The target is a bacterial HPr domain-containing protein.

Target sequence: MTSKEFVIINPTGFHTRPIRALVDTATDDYPDCEVKIIKGDRSINGKSLIHMLTLGVKYQDKITVEVTGAREVEALDRLGAYLEAIYKE

Starting minibinder: GESPVDLLERGIGDLIELVRDNAFNSPEVRRLKREYIARFRAAAERAKGIRTSRQYERVADRAERDIHRFGRLVDEVRRRQ

Folding the sequences together gives this model.
Amino acid sequence: MTSKEFVIINPTGFHTRPIRALVDTATDDYPDCEVKIIKGDRSINGKSLIHMLTLGVKYQDKITVEVTGAREVEALDRLGAYLEAIYKE
Amino acid sequence: GESPVDLLERGIGDLIELVRDNAFNSPEVRRLKREYIARFRAAAERAKGIRTSRQYERVADRAERDIHRFGRLVDEVRRRQ
Repeated sequence: MTSKEFVIINPTGFHTRPIRALVDTATDDYPDCEVKIIKGDRSINGKSLIHMLTLGVKYQDKITVEVTGAREVEALDRLGAYLEAIYKE
Repeated sequence: GESPVDLLERGIGDLIELVRDNAFNSPEVRRLKREYIARFRAAAERAKGIRTSRQYERVADRAERDIHRFGRLVDEVRRRQ
């Protein structure tokens, strides 16, 4: 198991399109890994689109990504990149 | 802030956005979009009556199944064309 905490630096938060991209990557590219997303006292499956969308992730929120599996380090790096990316409008 | 039910309603609204934003727009896919937007609107209305965590999870689980089914049906149409 590996984990990392991310602070959301996008002023618009972490919204629908990056969320779908993260969920698709976790589901399609890392079937061998379990992905948990933690915000405060909530812990949800990072492969569940509806639960990811209902987290309400906003600017400056702290989000922990926890990955367990054979490729957990690679997966954490790729999934974390979605949280760190700056999205232009 | 926002209650868990309010966040679920907003998440269902985001699913509607994802359905609308699907780039494939053949006549058959447009019909699927209309059908699934209606399903998600009905889900959002059901969310307003949630009183228990079991009710919450039933609405969330159904929405999850519906968005995955929408994706599979769109993919099937694309493969036929």

Structures and binding changes alike are computed rather than measured, and reflect how a structure prediction model judges each variant's interface.

## Step 1: Position 64

The first substitution is Glu64→Gln, in the binder's third helix. Glu64 hydrogen-bonds to target Ser48 and to the backbone of target Leu49 and Ile50, while resting against Ser48 and Ile50.

The modelled interaction gets weaker, so the starting design remains the reference, the best design so far. Gln64 keeps the backbone bonds but loses the bond to Ser48, and both it and binder Ala60 lose contact with Ile50. A carboxylate probably suits this site because the start of a target helix offers free backbone NH groups and a partial positive charge.

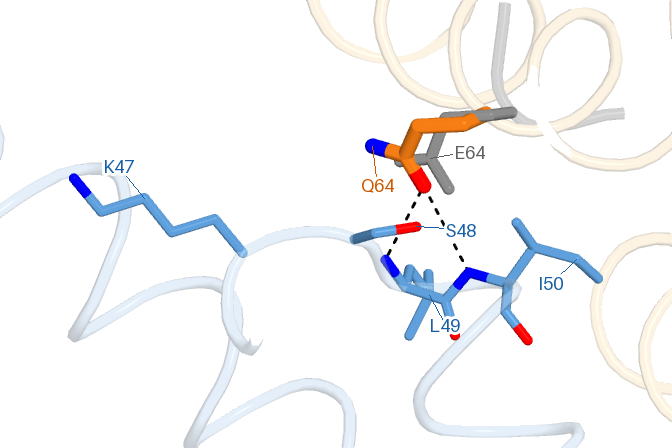
Glu64→Gln beside target Ser48, Leu49 and Ile50, with the old side chain gray, the new one orange and target residues blue. The close-ups each come from a single predicted structure, whose polar contacts are dashed; the description keeps to bonds found in a majority of the models.

## Step 2: Positions 17, 18, 57 and 64

This step combines Glu17→Lys + Leu18→Tyr + Glu57→Asn + Glu64→Asn. In the binder's first helix, Glu17 grazes target Thr16, and Leu18 lies against target Thr16 and Arg20. Glu57 hydrogen-bonds to target His51, and Glu64 to the target's Ser48 region.

The predicted interaction is far weaker, and no reliable binding pose emerges. Replacing both hydrogen-bonding glutamates with shorter, neutral residues may contribute, but the four effects cannot be separated.

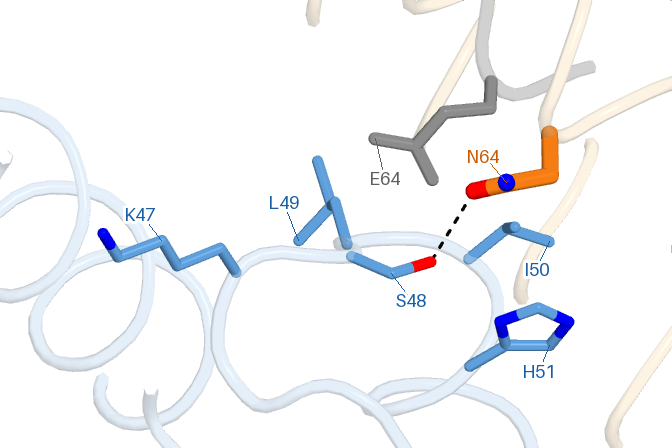
Glu64→Asn with target residues Lys47 through His51.

## Step 3: Position 18

Leu18→Glu puts a charge where the binder's leucine meets target Thr16 and Arg20.

This alone weakens the modelled interaction greatly, leaving the binder's placement uncertain. An acid near an arginine can look attractive, but the likely need here is nonpolar contact with the threonine's methyl group and the arginine's hydrocarbon stem.

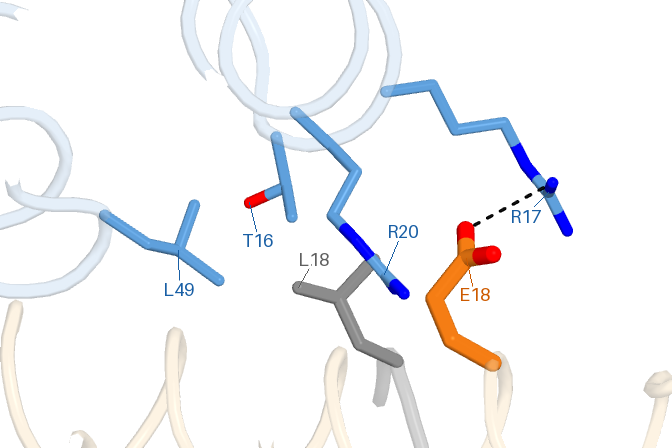
Leu18→Glu among target Thr16, Arg17, Arg20 and Leu49.

## Step 4: Position 71

Gly71→Asp adds a side chain at a third-helix position that has no consistent contact with the target.

The modelled interaction gets stronger, and this variant becomes the reference. Asp71 forms a salt bridge with target Arg20. Elsewhere, binder Asp14 gains contact with target Thr16, while binder Ala60 eases off target Ile50. The salt bridge is the likely benefit: unlike Glu18, this acid approaches Arg20 without sacrificing the leucine.

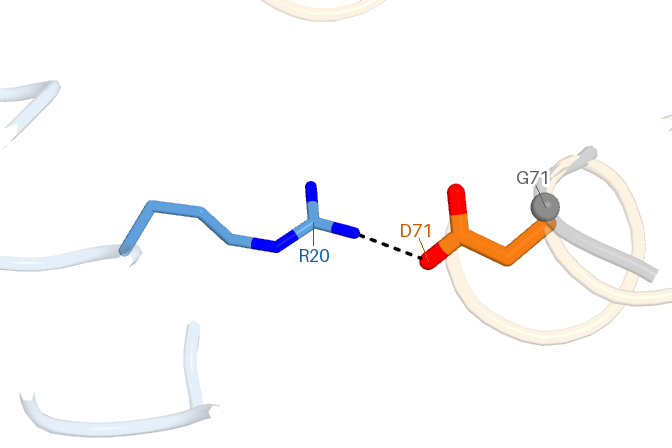
Gly71→Asp and target Arg20.

## Step 5: Positions 7 and 15

Leu7→Phe + Leu15→Phe enlarges two first-helix residues. Leu7 touches target Thr54, and Leu15 sits on the target's hydrophobic patch of Leu49, Ile50 and Leu53.

A much weaker interaction is predicted, without a dependable pose. The rigid rings may be too bulky for the space between the helices, although either one could be responsible.

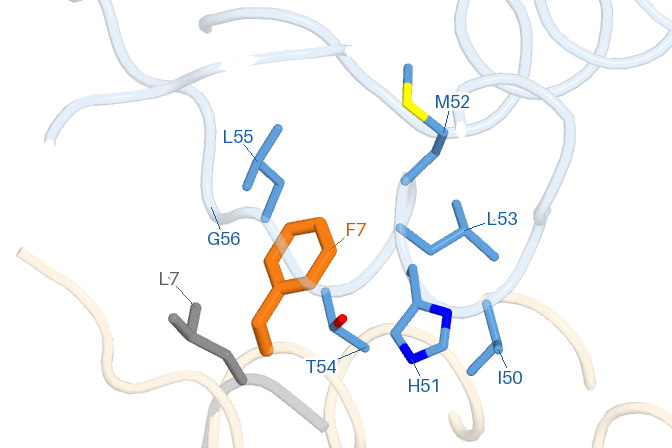
Leu7→Phe near target Ile50 through Gly56, with the variant laid onto the reference pose.

## Step 6: Position 61

Asp61→Gly removes a third-helix side chain that only brushes target His51.

The modelled interaction is essentially unchanged, and the reference keeps its aspartate. Gly61 makes no lasting target contact, while binder Ala60 settles back against target Ile50. The side chain at 61 appears to contribute little.

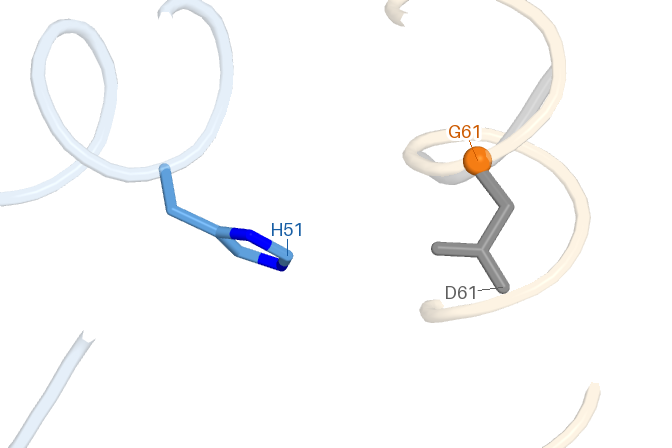
Asp61→Gly next to target His51.

## Step 7: Positions 11 and 15

Next comes Gly11→Asn + Leu15→Val. Gly11 lies just within reach of target Ile50, Leu53 and Thr54, and Leu15, one turn along, covers the hydrophobic patch.

Predicted binding weakens sharply, and the binder cannot be placed with confidence. Asparagine may crowd a polar group into a tight, largely nonpolar space. Valine, shorter than leucine and less comfortable in a helix, may also fail to cover the patch.

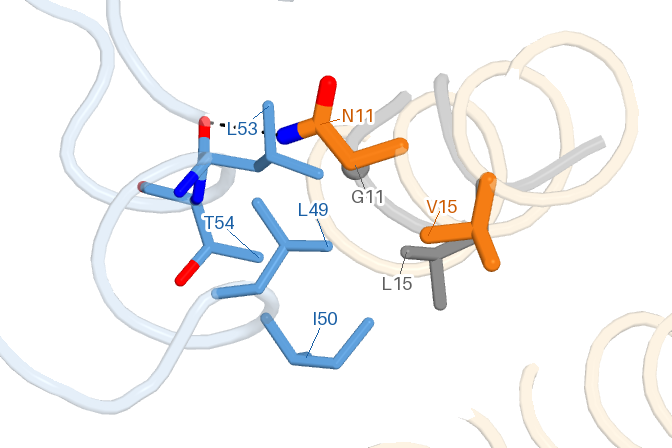
Gly11→Asn + Leu15→Val facing target Leu49, Ile50, Leu53 and Thr54.

## Step 8: Position 60

Ala60→Ile enlarges a third-helix residue that, in the reference, makes only glancing contact with target Ile50 and His51.

The predicted interaction stays about level, so the substitution is not kept. Ile60 fits against both target residues, and binder Leu18 reaches target Leu49. However, binder Glu64 loses its backbone hydrogen bonds, and binder Ile67 loses contact with Leu49. The gains and losses seem to cancel.

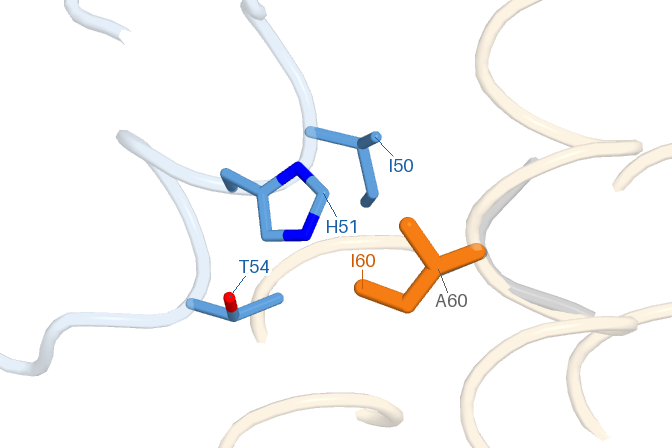
Ala60→Ile with target Ile50, His51 and Thr54.

## Step 9: Positions 18, 57, 64 and 67

The substitutions are Leu18→Val + Glu57→Lys + Glu64→Gln + Ile67→Val. The original residues contact, respectively, the target's Thr16 and Arg20, its His51, its Ser48 region and its Leu49.

Together they weaken the modelled interaction. Val18 touches Leu49 instead of its former partners, Lys57 gives up the bond to His51, and Gln64 again lacks the bond to Ser48. Val67 still reaches Leu49, but binder Asp14 parts from Thr16. The lost hydrogen bonds plausibly matter, though no single substitution can be blamed.

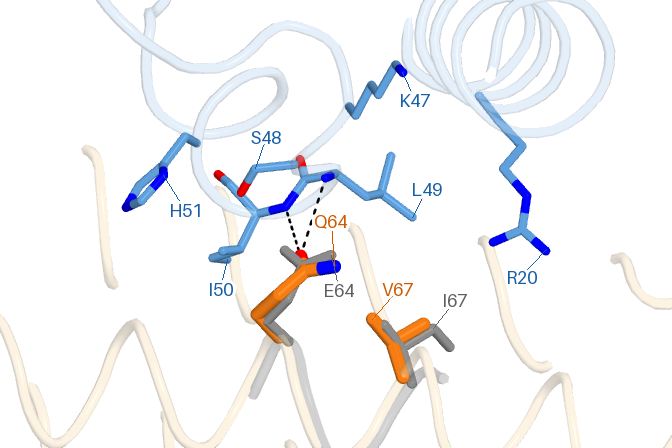
Glu64→Gln + Ile67→Val near target Arg20 and Lys47 through His51.

## Step 10: Positions 14, 54, 65 and 71

This variant carries Asp14→Leu + Arg54→Glu + Arg65→Pro + Asp71→Phe. Asp14 hydrogen-bonds to target Thr16 and touches target Leu53, while Asp71 pairs with target Arg20. Binder Arg54 and Arg65 have no regular target partner.

The modelled interaction comes out far weaker. Leu14 retains only Leu53, and Phe71 leans on Arg20 without a salt bridge. Binder Tyr56 gains a hydrogen bond to target Thr54 and binder Ile67 reaches target Ile50, but binder Leu8 and Leu15 both lose contacts. Missing polar interactions and a proline distorting the third helix are both plausible causes.

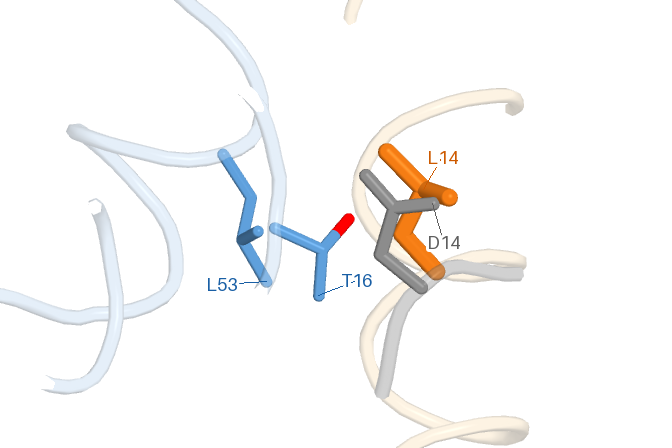
Asp14→Leu with target Thr16 and Leu53.

## Step 11: Positions 56 and 64

Tyr56→Ser + Glu64→Leu alters two third-helix residues. In the reference, Tyr56 skims target Thr54, and Glu64 bonds to target Ser48 and the adjoining backbone.

The pair makes the predicted interaction much weaker, with no trustworthy pose. A leucine side chain cannot accept any of the glutamate's hydrogen bonds, which is the likelier explanation, though removing the tyrosine may also count.

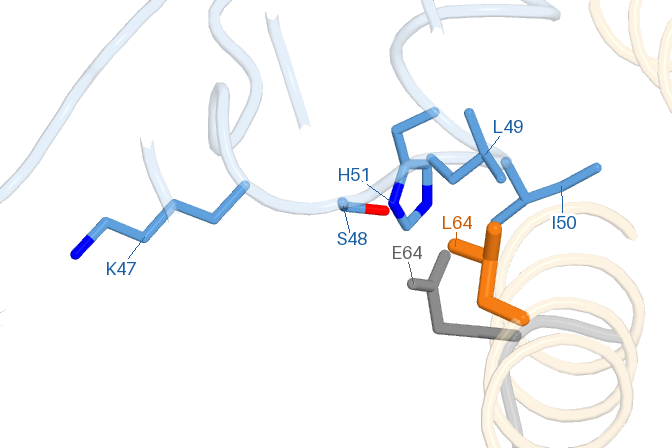
Glu64→Leu beside target Lys47 through His51, with the variant superimposed on the reference pose.

## Step 12: Positions 7 and 11

Leu7→Arg + Gly11→Ala changes neighbouring turns of the first helix. Leu7 rests on target Thr54, and Gly11 makes marginal contact with target Ile50, Leu53 and Thr54.

The result is a stronger modelled interaction, and both substitutions enter the reference. Ala11 nestles against Leu53 and Thr54. Arg7 keeps the Thr54 contact but also lies against target Arg42, a like charge. Binder Arg10 gains a hydrogen bond to the backbone of Leu53, and binder Ala60 regains Ile50. Meanwhile, binder Leu8 leaves Thr54, and binder Asp14 loses its bond to target Thr16. Alanine may help by filling a small gap and steadying the helix, but it is not tested alone.

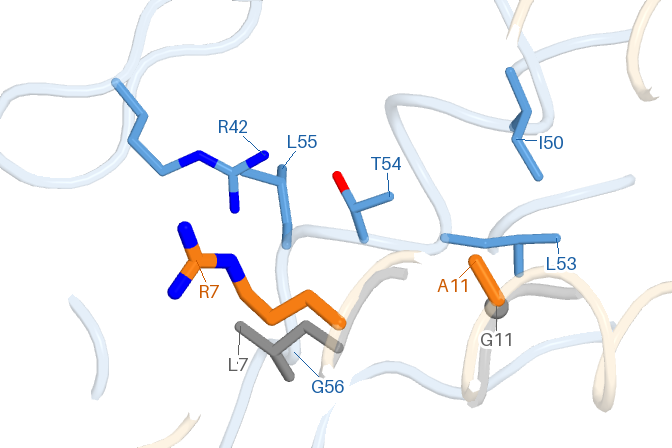
Leu7→Arg + Gly11→Ala near target Arg42, Ile50, Leu53 and Thr54.

## Step 13: Positions 25 and 77

Asn25→Thr + Val77→Ala affects a binder loop and the far end of the third helix. Neither residue consistently touches the target.

Predicted binding hardly moves, and the reference stands. The new residues also stay clear of the target, which probably explains the lack of effect.

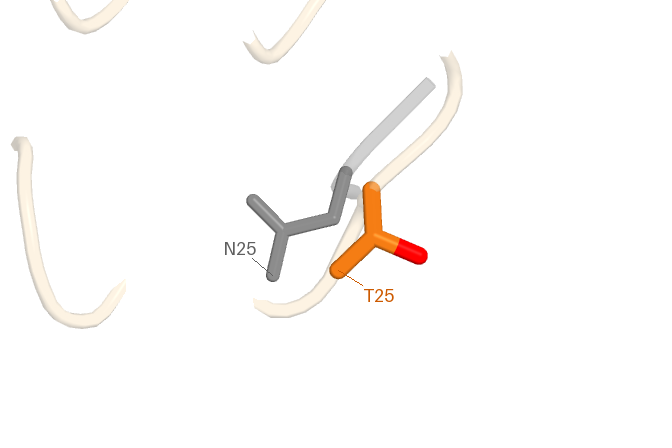
Asn25→Thr, with no target residue close enough to draw.

## Step 14: Positions 15, 18, 63 and 64

Here the set is Leu15→Ile + Leu18→Phe + Ala63→Ile + Glu64→Trp. Leu15 covers the hydrophobic patch, Leu18 touches target Thr16, Ala63 grazes target Ile50, and Glu64 bonds to the target's Ser48 region.

The modelled interaction is greatly weakened, and the pose is unresolved. Tryptophan cannot reproduce the carboxylate's bonding, and the combined bulk may keep the helices from seating on the target.

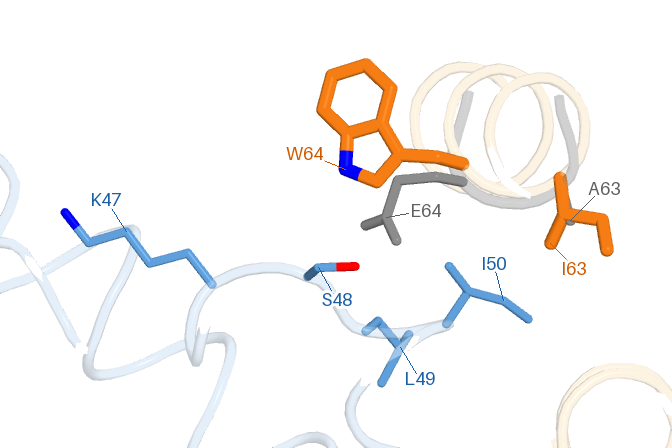
Ala63→Ile + Glu64→Trp by target Lys47 through Ile50, with the variant overlaid on the reference pose.

## Step 15: Positions 48 and 64

In Lys48→Ala + Glu64→Gln, the lysine belongs to the binder's second helix and has no stable target contact. Glu64 both touches and hydrogen-bonds to target Ser48, Leu49 and Ile50.

The predicted interaction weakens. Ala48 makes no contact, while Gln64 keeps the backbone bonds but loses the bond to Ser48 and the close fit against Leu49 and Ile50. The resemblance to step 1 points to the glutamine as the cause.

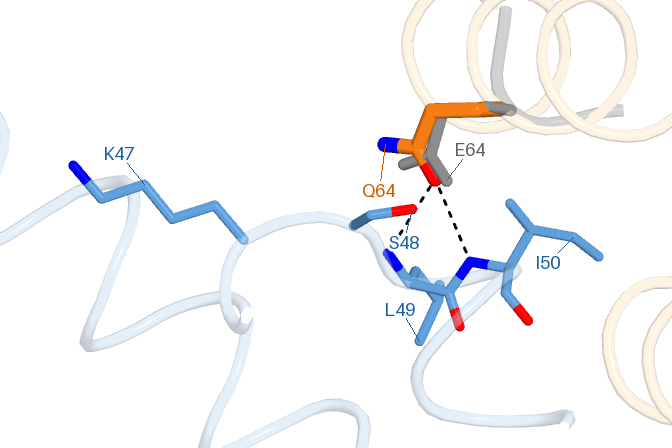
Glu64→Gln with target Lys47, Ser48, Leu49 and Ile50.

## Step 16: Positions 6 and 77

Asp6→Ala + Val77→Ala trims residues in the first and third helices, neither of which engages the target.

There is no appreciable change in the modelled interaction, and neither substitution is kept. The alanines form no target contacts. A salt bridge between binder Asp21 and target Arg17 disappears, suggesting that this pair adds little.

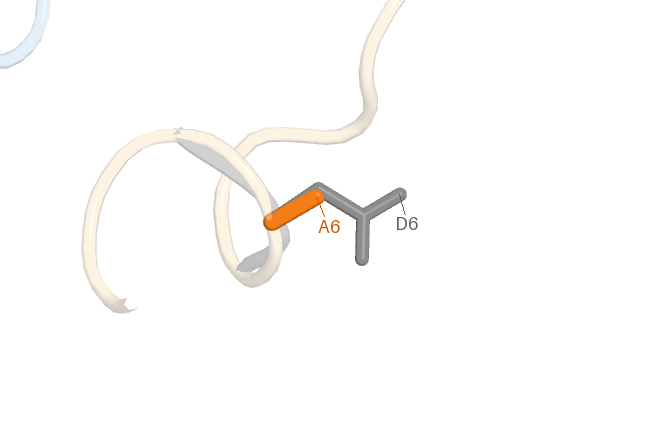
Asp6→Ala, with no target residue within drawing distance.

## Step 17: Positions 1, 7, 24 and 61

This step applies Gly1→Ser + Arg7→Ala + Phe24→Glu + Asp61→Gly. Arg7 lies against target Arg42 and Thr54. The binder's loop residues Gly1 and Phe24 have no persistent target contact, and neither does Asp61 in this reference.

The modelled interaction strengthens, and all four substitutions are carried forward. Ala7 still touches Thr54 but no longer places a positive charge beside Arg42, and the other new residues stay off the target. Relief of charge repulsion is a reasonable explanation, especially as Asp61→Gly is neutral in step 6, although indirect effects from the other positions cannot be excluded.

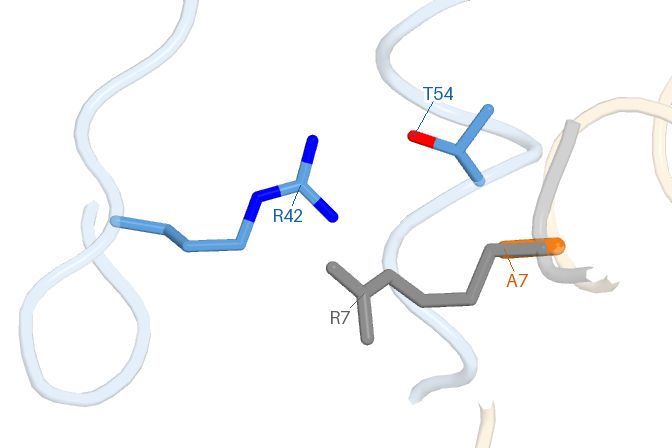
Arg7→Ala with target Arg42 and Thr54.

## The resulting design

The best design overall is the one from step 17, whose predicted interaction is far stronger than that of the starting minibinder. Its net changes are Gly1→Ser + Leu7→Ala + Gly11→Ala + Phe24→Glu + Asp61→Gly + Gly71→Asp, and its interface is modelled with confidence.

Final sequence: SESPVDALERAIGDLIELVRDNAENSPEVRRLKREYIARFRAAAERAKGIRTSRQYERVAGRAERDIHRFDRLVDEVRRRQ

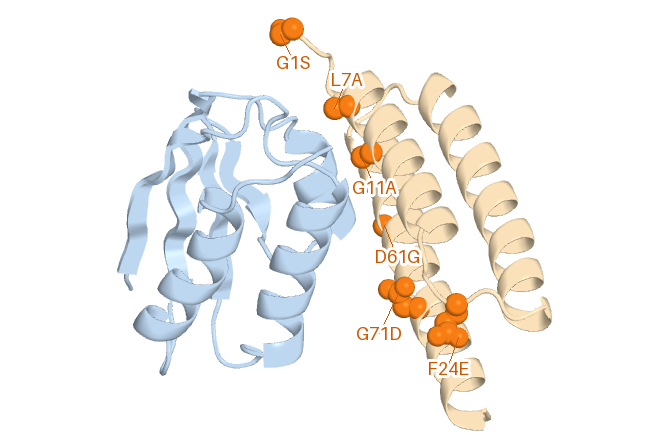
The whole final complex, with the target pale blue, the binder pale orange and side chains that differ from the start as orange spheres.

## What this target wants from a binder

The predictions favor two helices that fit closely around the target's Leu49, Ile50 and Leu53. Binder Leu15 sits at the centre, supported by Leu8, Ala60 and Ile67, while Leu18 covers target Thr16 and Arg20. Small side chains suit the stretch facing target Leu53 and Thr54, where the best design has alanine at binder positions 7 and 11.

Around this nonpolar core, the predictions favor well-placed acids. Binder position 64 calls for glutamate, which bonds to target Ser48 and the following backbone; even glutamine falls short. Aspartate at binder position 71 adds a salt bridge to target Arg20. Hydrogen bonds from binder Glu57 to target His51, and from binder Arg10 to the backbone of target Leu53 and Thr54, complete the rim, though neither is tested alone.

The clearest things to avoid are replacing binder Glu64 and putting an acid at position 18. Combined substitutions also argue, less directly, against aromatic or beta-branched replacements for Leu15 and Leu18, a larger polar residue at 11, proline within the third helix, and a positive charge beside target Arg42. Extra bulk brings no predicted gain when it displaces existing hydrogen bonds.